Substitutions in a minibinder against a DUF115 domain-containing protein

Target, a DUF115 domain-containing protein from a Kofleriaceae bacterium (possibly one domain of it): MLSRWLVAGAAPAIEAALASIAPARNNPIAVIGDARLARALASHGRTVTLTAVDAAATSTKKLPPSVTVVDALPDRGAAAVIGCGAGERDDWVETLETWSRAVVDGGGLVLVDRAPAIELSRRALCAGLTALEQRVAGRWIVTSGLVCDL

Starting binder, 94 residues: SDEEDEEEFDEEDFALFLRLLSKTLKSFPEDKREEAIEIITKNIRAFYKYFKEFLKFKALIKRYRKYSEDDEEEDEVFKEALTLLLNRVIRRRR

Modelled complex:
């Protein structure tokens, strides 16, 4: 099974989470390290920033013009950040802080993971997210919340 | 909006919130504690709103585990989460 199929199977749940977040239209949606997910979101009419790139090496070569590839997300540059696999990382606290820093005030963070739903909720709470929601998409759990700017 | 003569906050929830804040601040590094108190005090409504998210999580845990009483393990989750949040806010103010 290719990783694109696993995450692409979550695309409808990711879109539902984005609809609930209602991200500001004047900022892109940021996708962490998954070129196929970035392409899927772009095909739905979204402006996408793709980061943590091995996209040229492991994905299809062509990305739509609405996808911009960057080395790192600027602070408060994204209306929402979509990240996969944070639940499998030992450095998840630092990872979620880094992703949250890239989100505009009142924007959203969408976490796509296969870890247990309760653990993902705990980690989202630890990251300071509010208005938490979870959706099941096959074996994916999509956890989303709003980044609180204190 | 129309009129929202809604109830005030839940006194039991607020008492728990204050108790957990106190526990968190007591274990917070001494060299940052005054700044943490200032941040909480200036943003008390936002932190109470965040505490209400913790209450939802606590209810979820109890449904899964069938705990019948307060579980200090669950309160430690809030302490951990609040500590991480405060440290992030302090770091951002520099």
């Amino acid at each position: 099974m290719l990783s694109r199929w696993l995450v692409a199977g979550a695309a409808p749940a990711i879109e539902a989470a984005l609809a609930s977040i209602a991200p500001a239209r004047n900022n892109p949606i940021a996708v962490i390290g998954d070129a196929r997910l970035a392409r899927a979101l772009a095909s739905h009419g979204r402006t996408v920033t793709l980061t943590a790139v091995d996209a040229a090496a492991t994905s299809t070569k062509k990305l739509p013009p609405s996808v911009t590839v960057v080395d790192a997300l600027p602070d408060r540059g994204a209306a929402a950040v979509i990240g996969c696999g944070a639940g499998e990382r030992d450095d998840w606290v630092e990872t979620l802080e880094t992703w949250s820093r890239a989100v505009v005030d009142g924007g959203g963070l969408v976490l796509v993971d296969r870890a247990p739903a309760i653990e993902l909720s705990r980690r989202a709470l630890c990251a300071g997210l509010t208005a938490l929601e979870q959706r099941v998409a096959g074996r994916w759990i999509v956890t989303s919340g709003l980044v609180c700017d204190l | 909006s129309d009129e929202e003569d809604e109830e005030e906050f839940d006194e039991e929830d607020f008492a728990l919130f204050l108790r957990l804040l106190s526990k968190t601040l007591k274990s917070f590094p001494e060299d940052k504690r005054e700044e943490a108190i200032e941040i909480i005090t200036k943003n008390i409504r936002a932190f109470y709103k965040y505490f209400k998210e913790f209450l939802k999580f606590k209810a979820l845990i109890k449904r899964y585990r069938k705990y019948s009483e307060d579980d200090e393990e669950e309160d430690e989750v809030f302490k951990e989460a609040l500590t991480l949040l405060l440290n992030r806010v302090i770091r951002r103010r520099r």

The target site includes a helical stretch bearing Ile118, Ser121, Arg122, Leu125, Cys126 and Ala127, followed by a loop from Gly128 to Leu132. Val93, Glu97 and the terminal Leu150 also belong to it. The binder faces this surface with its second and third helices.

All structures and binding effects here are computed, not measured. Each step alters the parent sequence, meaning the best design so far. Substituted residues always belong to the binder.

1. Problem: In helix 2, Phe47 touches target Leu150 and Phe54 touches target Leu125. In helix 3, Arg92 lies near the like charge of target Arg76. What do p.Phe47Leu, p.Phe54Leu and p.Arg92Glu do? Solution: The variant is far less likely to bind, by the model, and has no reliable placement. Shrinking both aromatic side chains may cost more than relieving the repulsion gains.

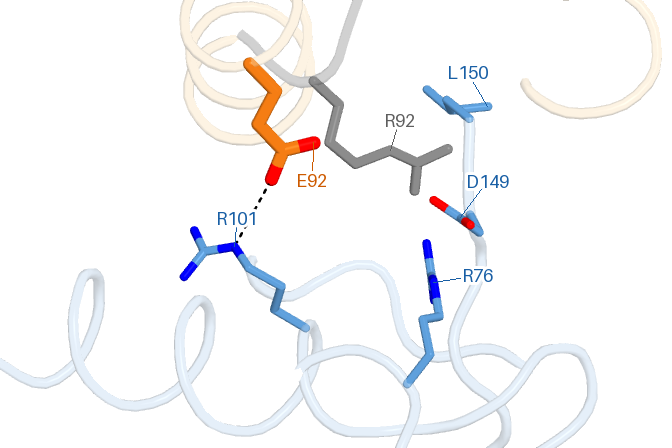
Binder p.Arg92Glu with target Arg76, Arg101 and Asp149, showing the old side chain in gray, the new in orange and target residues in blue. The close-ups each come from a single predicted structure, whose polar contacts are dashed; the description keeps to bonds found in a majority of the models.

2. Problem: Asn43 in helix 2 rests on target Leu150, and Arg88 in helix 3 hydrogen-bonds to the backbone of target Ala127. What follows from p.Asn43Leu and p.Arg88Trp? Solution: The modelled interface deteriorates sharply. No dependable pose emerges, although bulky tryptophan seems unlikely to reproduce arginine's hydrogen bond.

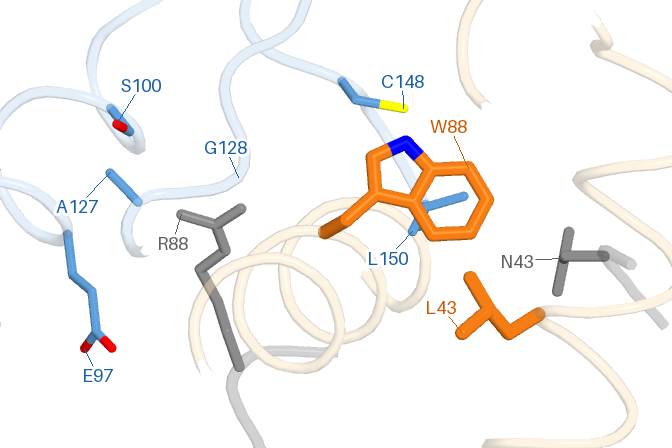
Binder p.Arg88Trp and p.Asn43Leu, overlaid on the parent's pose, with target Glu97, Ala127 and Leu150.

3. Problem: Beside Arg88 and its bond to target Ala127, Val89 touches target Leu150. How does p.Arg88Leu with p.Val89Ala fare? Solution: The pair is predicted to diminish binding greatly, leaving the binder's position uncertain. Leucine's side chain cannot donate a hydrogen bond and alanine offers less nonpolar surface, so either could contribute.

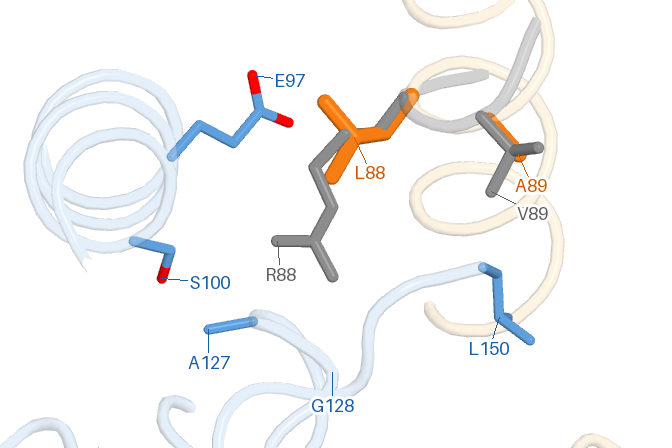
Binder p.Arg88Leu and p.Val89Ala, overlaid on the parent's pose, with target Ala127 and Leu150.

4. Problem: In helix 2, Glu53 touches target Thr130 and hydrogen-bonds to the backbone of target Ala131, while Tyr64 lies against target Ile118. What about p.Glu53Phe and p.Tyr64Gln? Solution: Binding becomes much less likely, by the model. The new contacts cannot be trusted, but crowding at the loop or poorer cover for Ile118 is plausible.

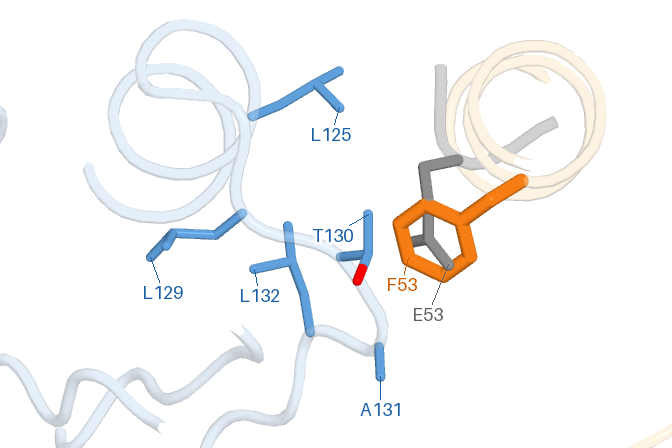
Binder p.Glu53Phe with target Leu125, Thr130 and Ala131.

5. Problem: Phe57 in helix 2 sits against target Ser121, Arg122 and Leu125, and Phe47 meets target Leu150. What happens with p.Phe47Gln and p.Phe57Arg? Solution: The modelled interface deteriorates severely, with no convincing arrangement. Polar groups probably suit these leucine surfaces poorly, and target Arg122 may repel the new arginine.

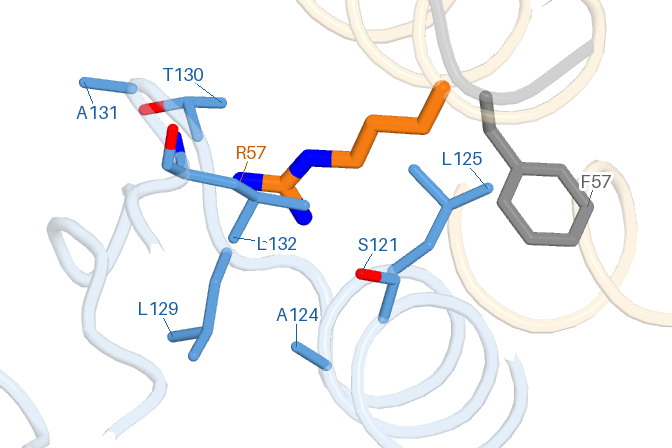
Binder p.Phe57Arg, overlaid on the parent's pose, with target Ser121 and Leu125.

6. Problem: Phe47 contacts target Leu150. In helix 3, Val77 touches target Arg122 and Arg91 forms a salt bridge with target Glu97. What do p.Phe47His, p.Val77Ala and p.Arg91Met bring? Solution: They are predicted to diminish binding steeply. The binder cannot be placed reliably, perhaps because nonpolar packing and a charge pair are weakened together.

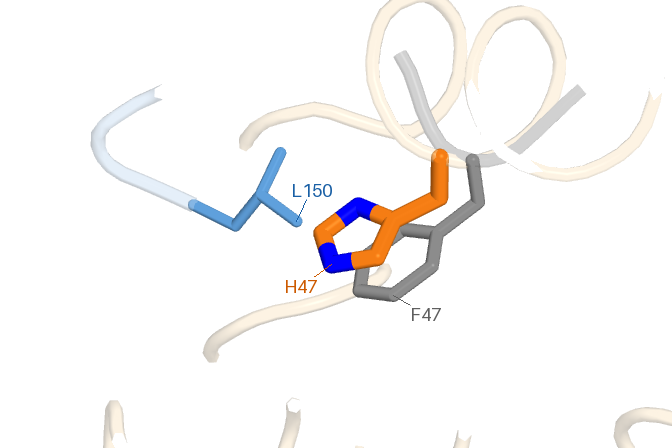
Binder p.Phe47His with target Leu150.

7. Problem: Phe54 touches target Leu125, and Arg88 bonds to target Ala127. Glu80 in helix 3 pairs with target Arg122 and touches Cys126. What comes of p.Phe54Tyr, p.Glu80Lys and p.Arg88Gln? Solution: The variant is less likely to bind, by the model, so the starting design remains the parent sequence. Its pose is uncertain, but lysine facing Arg122 is a plausible liability.

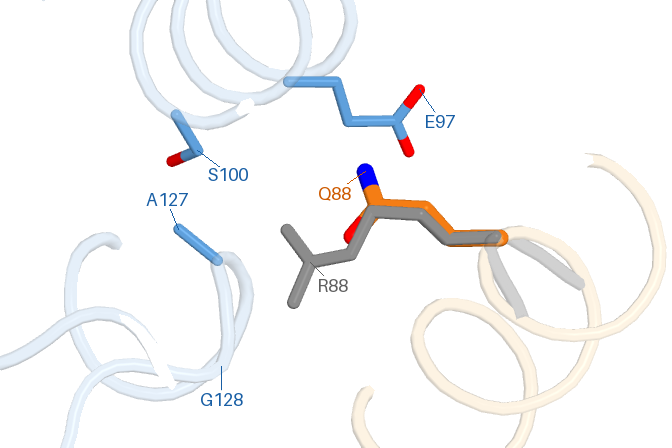
Binder p.Arg88Gln, overlaid on the parent's pose, with target Glu97 and Ala127.

8. Problem: Tyr50 in helix 2 hydrogen-bonds to the backbone of target Leu125 and touches Leu125 and Gly128. Phe54 also meets Leu125. How do p.Tyr50Leu and p.Phe54Trp fare? Solution: The modelled interface improves, and both enter the parent sequence. Leu50 keeps the Gly128 contact without the hydrogen bond, and Trp54 only grazes Leu125. Binder Glu53 gains contact with target Leu125 and Leu132, while binder Ala81 loses Leu125. A smaller residue one turn from a larger one may let the helix settle better against the loop, though neither substitution is tested alone.

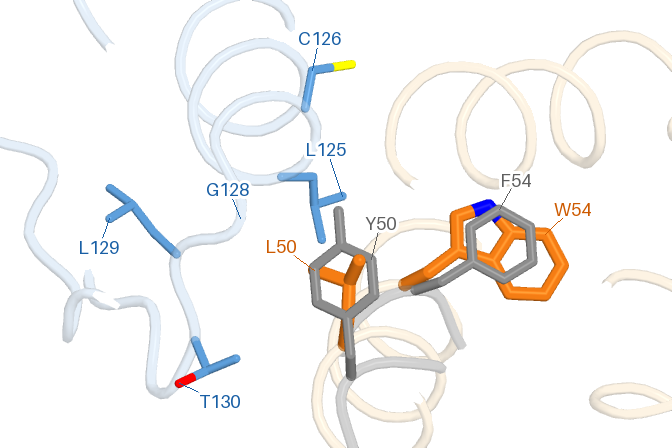
Binder p.Tyr50Leu and p.Phe54Trp with target Leu125, Gly128 and Thr130.

9. Problem: Phe14 in helix 1 has no lasting target contact, and Ile61 in helix 2 rests on target Ile118. What follows from p.Phe14Lys and p.Ile61Val? Solution: The pair is predicted to boost binding and is carried forward. Lys14 also stays off the target, and Val61 just brushes Ile118. These contacts do not explain the gain.

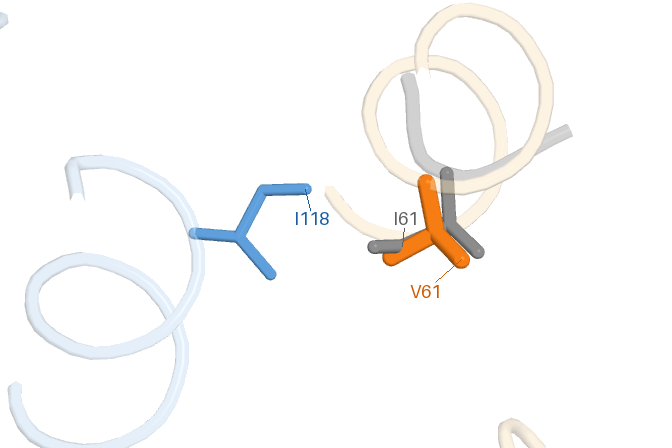
Binder p.Ile61Val with target Ile118.

10. Problem: Neither Ile37 in helix 2 nor Tyr67 in a loop consistently touches the target. What do p.Ile37Ala and p.Tyr67Val do? Solution: Binding is less likely, by the model, and the pair is dropped. Neither replacement engages the target, so the cost may lie in the binder's own packing.

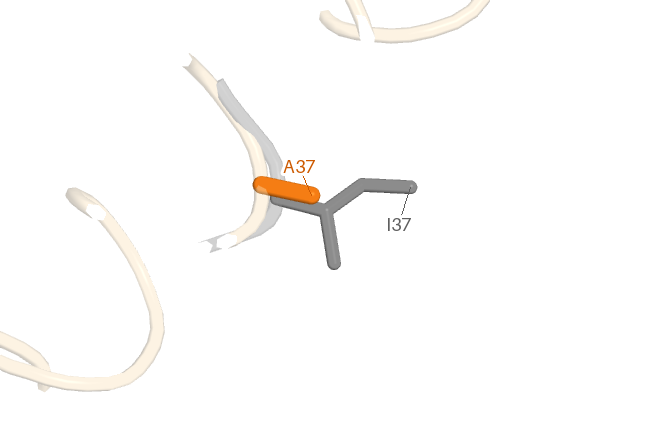
Binder p.Ile37Ala, with no target residue near enough to draw.

11. Problem: Tyr64 touches target Ile118, and Leu85 in helix 3 touches target Gly128 and Leu150. What about p.Tyr64His and p.Leu85Met? Solution: Predicted binding is about the same, and the parent sequence stands. Both replacements keep those contacts, and binder Arg92 gains a salt bridge with target Asp149. Another ring and another flexible nonpolar chain appear to be adequate stand-ins.

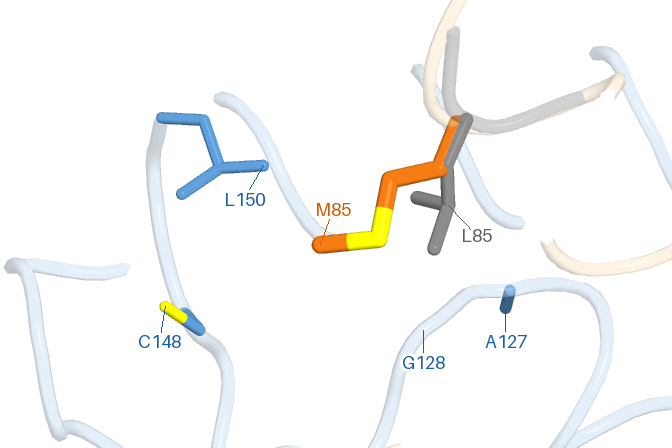
Binder p.Leu85Met with target Gly128, Cys148 and Leu150.

12. Problem: Phe47 meets target Leu150, and Leu60 in helix 2 lies against target Ile118. What happens with p.Phe47Leu and p.Leu60Glu? Solution: The modelled interface deteriorates greatly. Leu47 still reaches Leu150, but Glu60 only skims target Ile118 and Ser121. Binder Leu84 loses target Cys126 and Arg88 loses its backbone bond, although binder Val77 and Arg92 gain target Leu125 and Asp149, respectively. A charge beside Ile118 may unsettle how this parent sits.

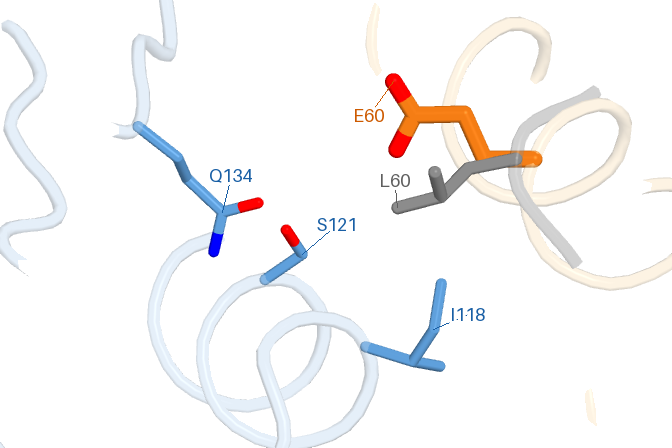
Binder p.Leu60Glu with target Ile118, Ser121 and Gln134.

13. Problem: Glu53 now touches target Leu125 and Thr130 through Leu132, hydrogen-bonding to the Ala131 and Leu132 backbone. Lys79 in helix 3 has no regular target partner, and Val89 touches target Leu150. What do p.Glu53Ala, p.Lys79Ile and p.Val89Thr bring? Solution: The variant is more likely to bind, by the model, and becomes the parent sequence. Ala53 lightly touches Leu125 and the loop, Ile79 stays off the target, and Thr89 retains Leu150. Binder Lys49 gains target Thr130, while binder Leu84 loses target Val93. Removing a partly buried charge might outweigh the lost hydrogen bonds, but the credit cannot be assigned to one substitution.

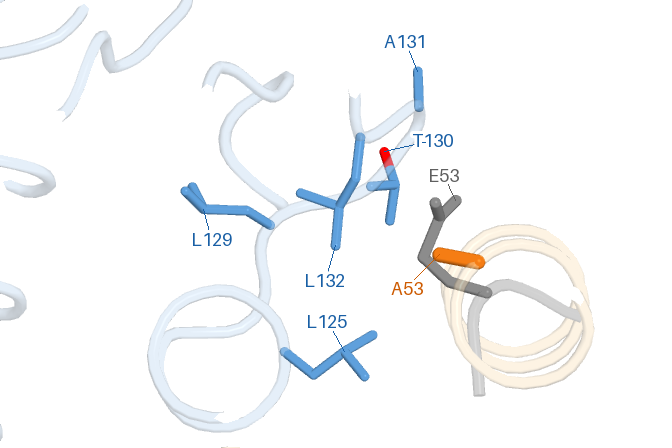
Binder p.Glu53Ala with target Leu125 and Leu129 through Leu132.

14. Problem: Ala53 brushes target Leu125 and the loop, while Glu80 forms a salt bridge with target Arg122 and touches Cys126. How do p.Ala53Ser and p.Glu80Ser fare? Solution: They are predicted to diminish binding sharply. Ser53 hydrogen-bonds to the backbone of target Ala131, but Ser80 loses the bridge and scarcely reaches Cys126. Binder Lys49, Trp54 and Leu84 lose contacts, while Val77 and Leu85 gain some. The missing charge pair is a likely cause, consistent with step 7.

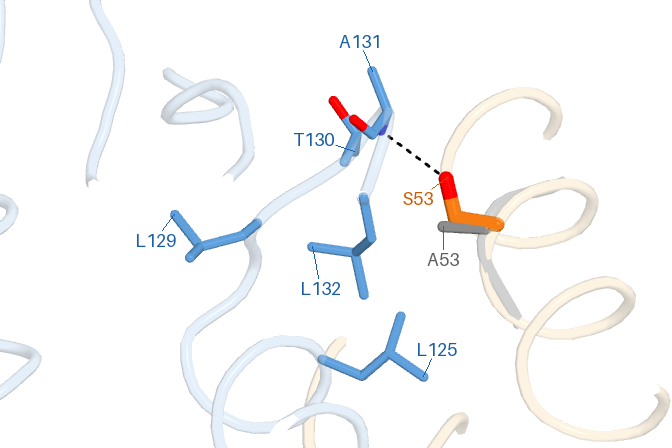
Binder p.Ala53Ser with target Thr130, Ala131 and Leu132.

15. Problem: Lys26 in helix 1 has no persistent target contact, while Phe47 and Leu60 touch target Leu150 and Ile118, respectively. What comes of p.Lys26Ser, p.Phe47Leu and p.Leu60Glu? Solution: Predicted binding is essentially unchanged, and none is kept. Ser26 stays off the target, Leu47 holds Leu150, and Glu60 merely grazes target Ser121. Two of these substitutions fare far worse in step 12, so their effect apparently depends on the newer parent or on Ser26.

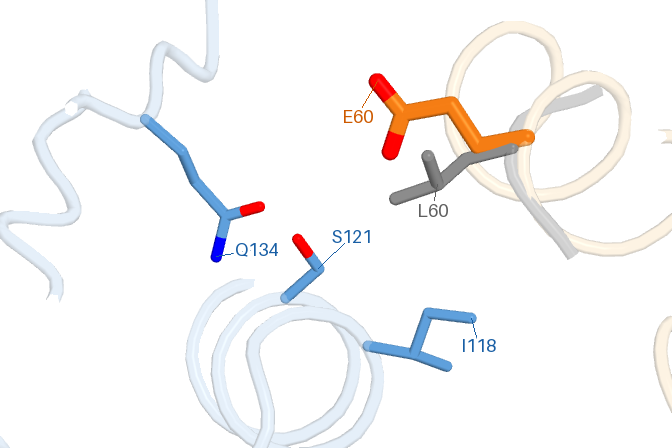
Binder p.Leu60Glu with target Ile118, Ser121 and Gln134.

16. Problem: Lys42 in helix 2 has no lasting target partner, and Leu60 rests on target Ile118. What follows from p.Lys42Glu and p.Leu60Glu? Solution: The modelled interface deteriorates. Neither glutamate holds a target contact, although binder Leu84 regains target Val93. Lost packing on Ile118 may contribute, but step 15 tolerates that loss, so the accompanying substitutions probably matter too.

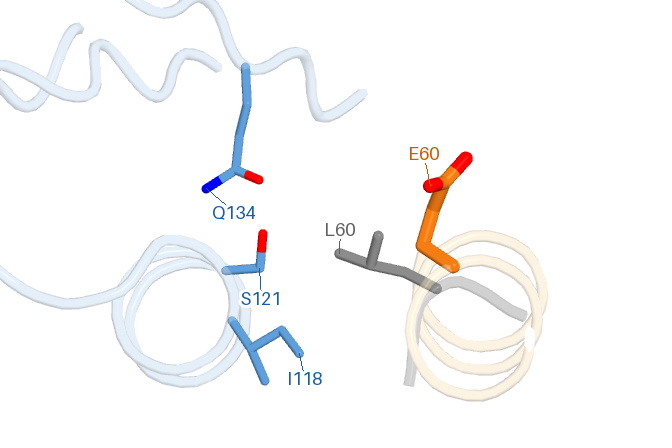
Binder p.Leu60Glu shown with target Ile118, Ser121 and Gln134.

17. Problem: Lys26 does not engage the target, and Lys49 in helix 2 touches target Thr130. What do p.Lys26Ser and p.Lys49Leu do? Solution: The variant is about as likely to bind, by the model, and is not adopted. Ser26 makes no lasting contact and Leu49 keeps Thr130, suggesting that this contact needs no positive charge.

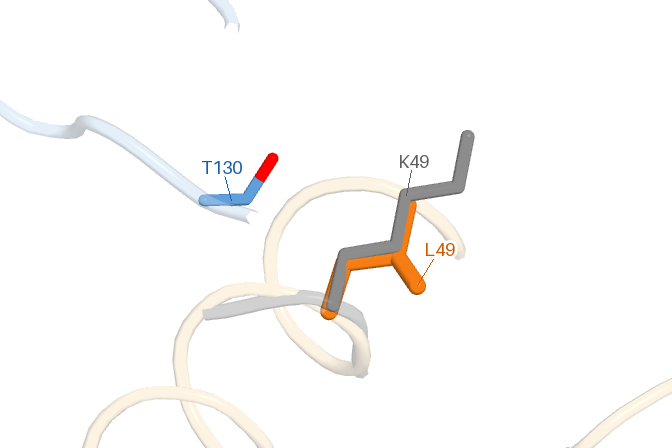
Binder p.Lys49Leu with target Thr130.

The best design comes from step 13 and is far more likely to bind than the start, by the model. It carries p.Phe14Lys, p.Tyr50Leu, p.Glu53Ala, p.Phe54Trp, p.Ile61Val, p.Lys79Ile and p.Val89Thr, and its interface is predicted with confidence.

Final binder: SDEEDEEEFDEEDKALFLRLLSKTLKSFPEDKREEAIEIITKNIRAFYKLFKAWLKFKALVKRYRKYSEDDEEEDEVFIEALTLLLNRTIRRRR

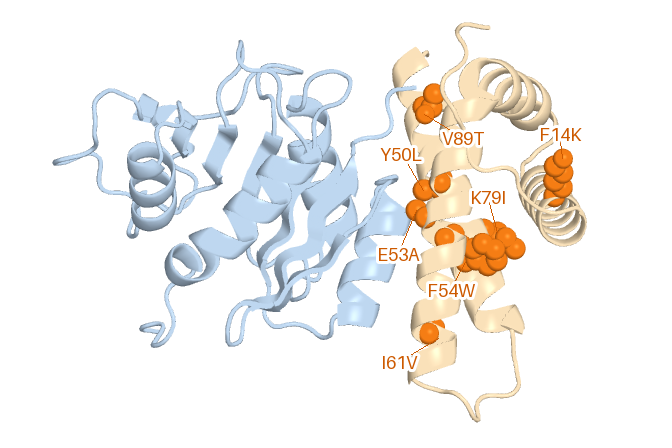
The final complex, with the target pale blue, the binder pale orange and side chains that differ from the start as orange spheres.

The predictions favor a largely nonpolar face on binder helix 2. Phe57 spans target Ile118, Ser121, Arg122 and Leu125, while binder Leu60, Val61 and Tyr64 gather around Ile118. Near target Leu125 and the following loop, the favored combination is leucine at 50, a small alanine at 53 and tryptophan at 54. Target Leu150 is met by uncharged side chains at binder positions 43, 47, 85 and 89.

On helix 3, the predictions favor complementary charges: Glu80 opposite target Arg122, and Arg88, Arg91 and Arg92 around target Glu97. Between them, nonpolar Ala81 and Leu84 cover target Cys126. Changes to avoid include removing the acid at 80 or the arginine at 88, placing a charge at 57 or a large ring at 53, and trimming residues just because they miss the target. Glutamate at 60 is risky, though tolerated in one setting. Because every step combines substitutions, these preferences for individual positions remain inferences.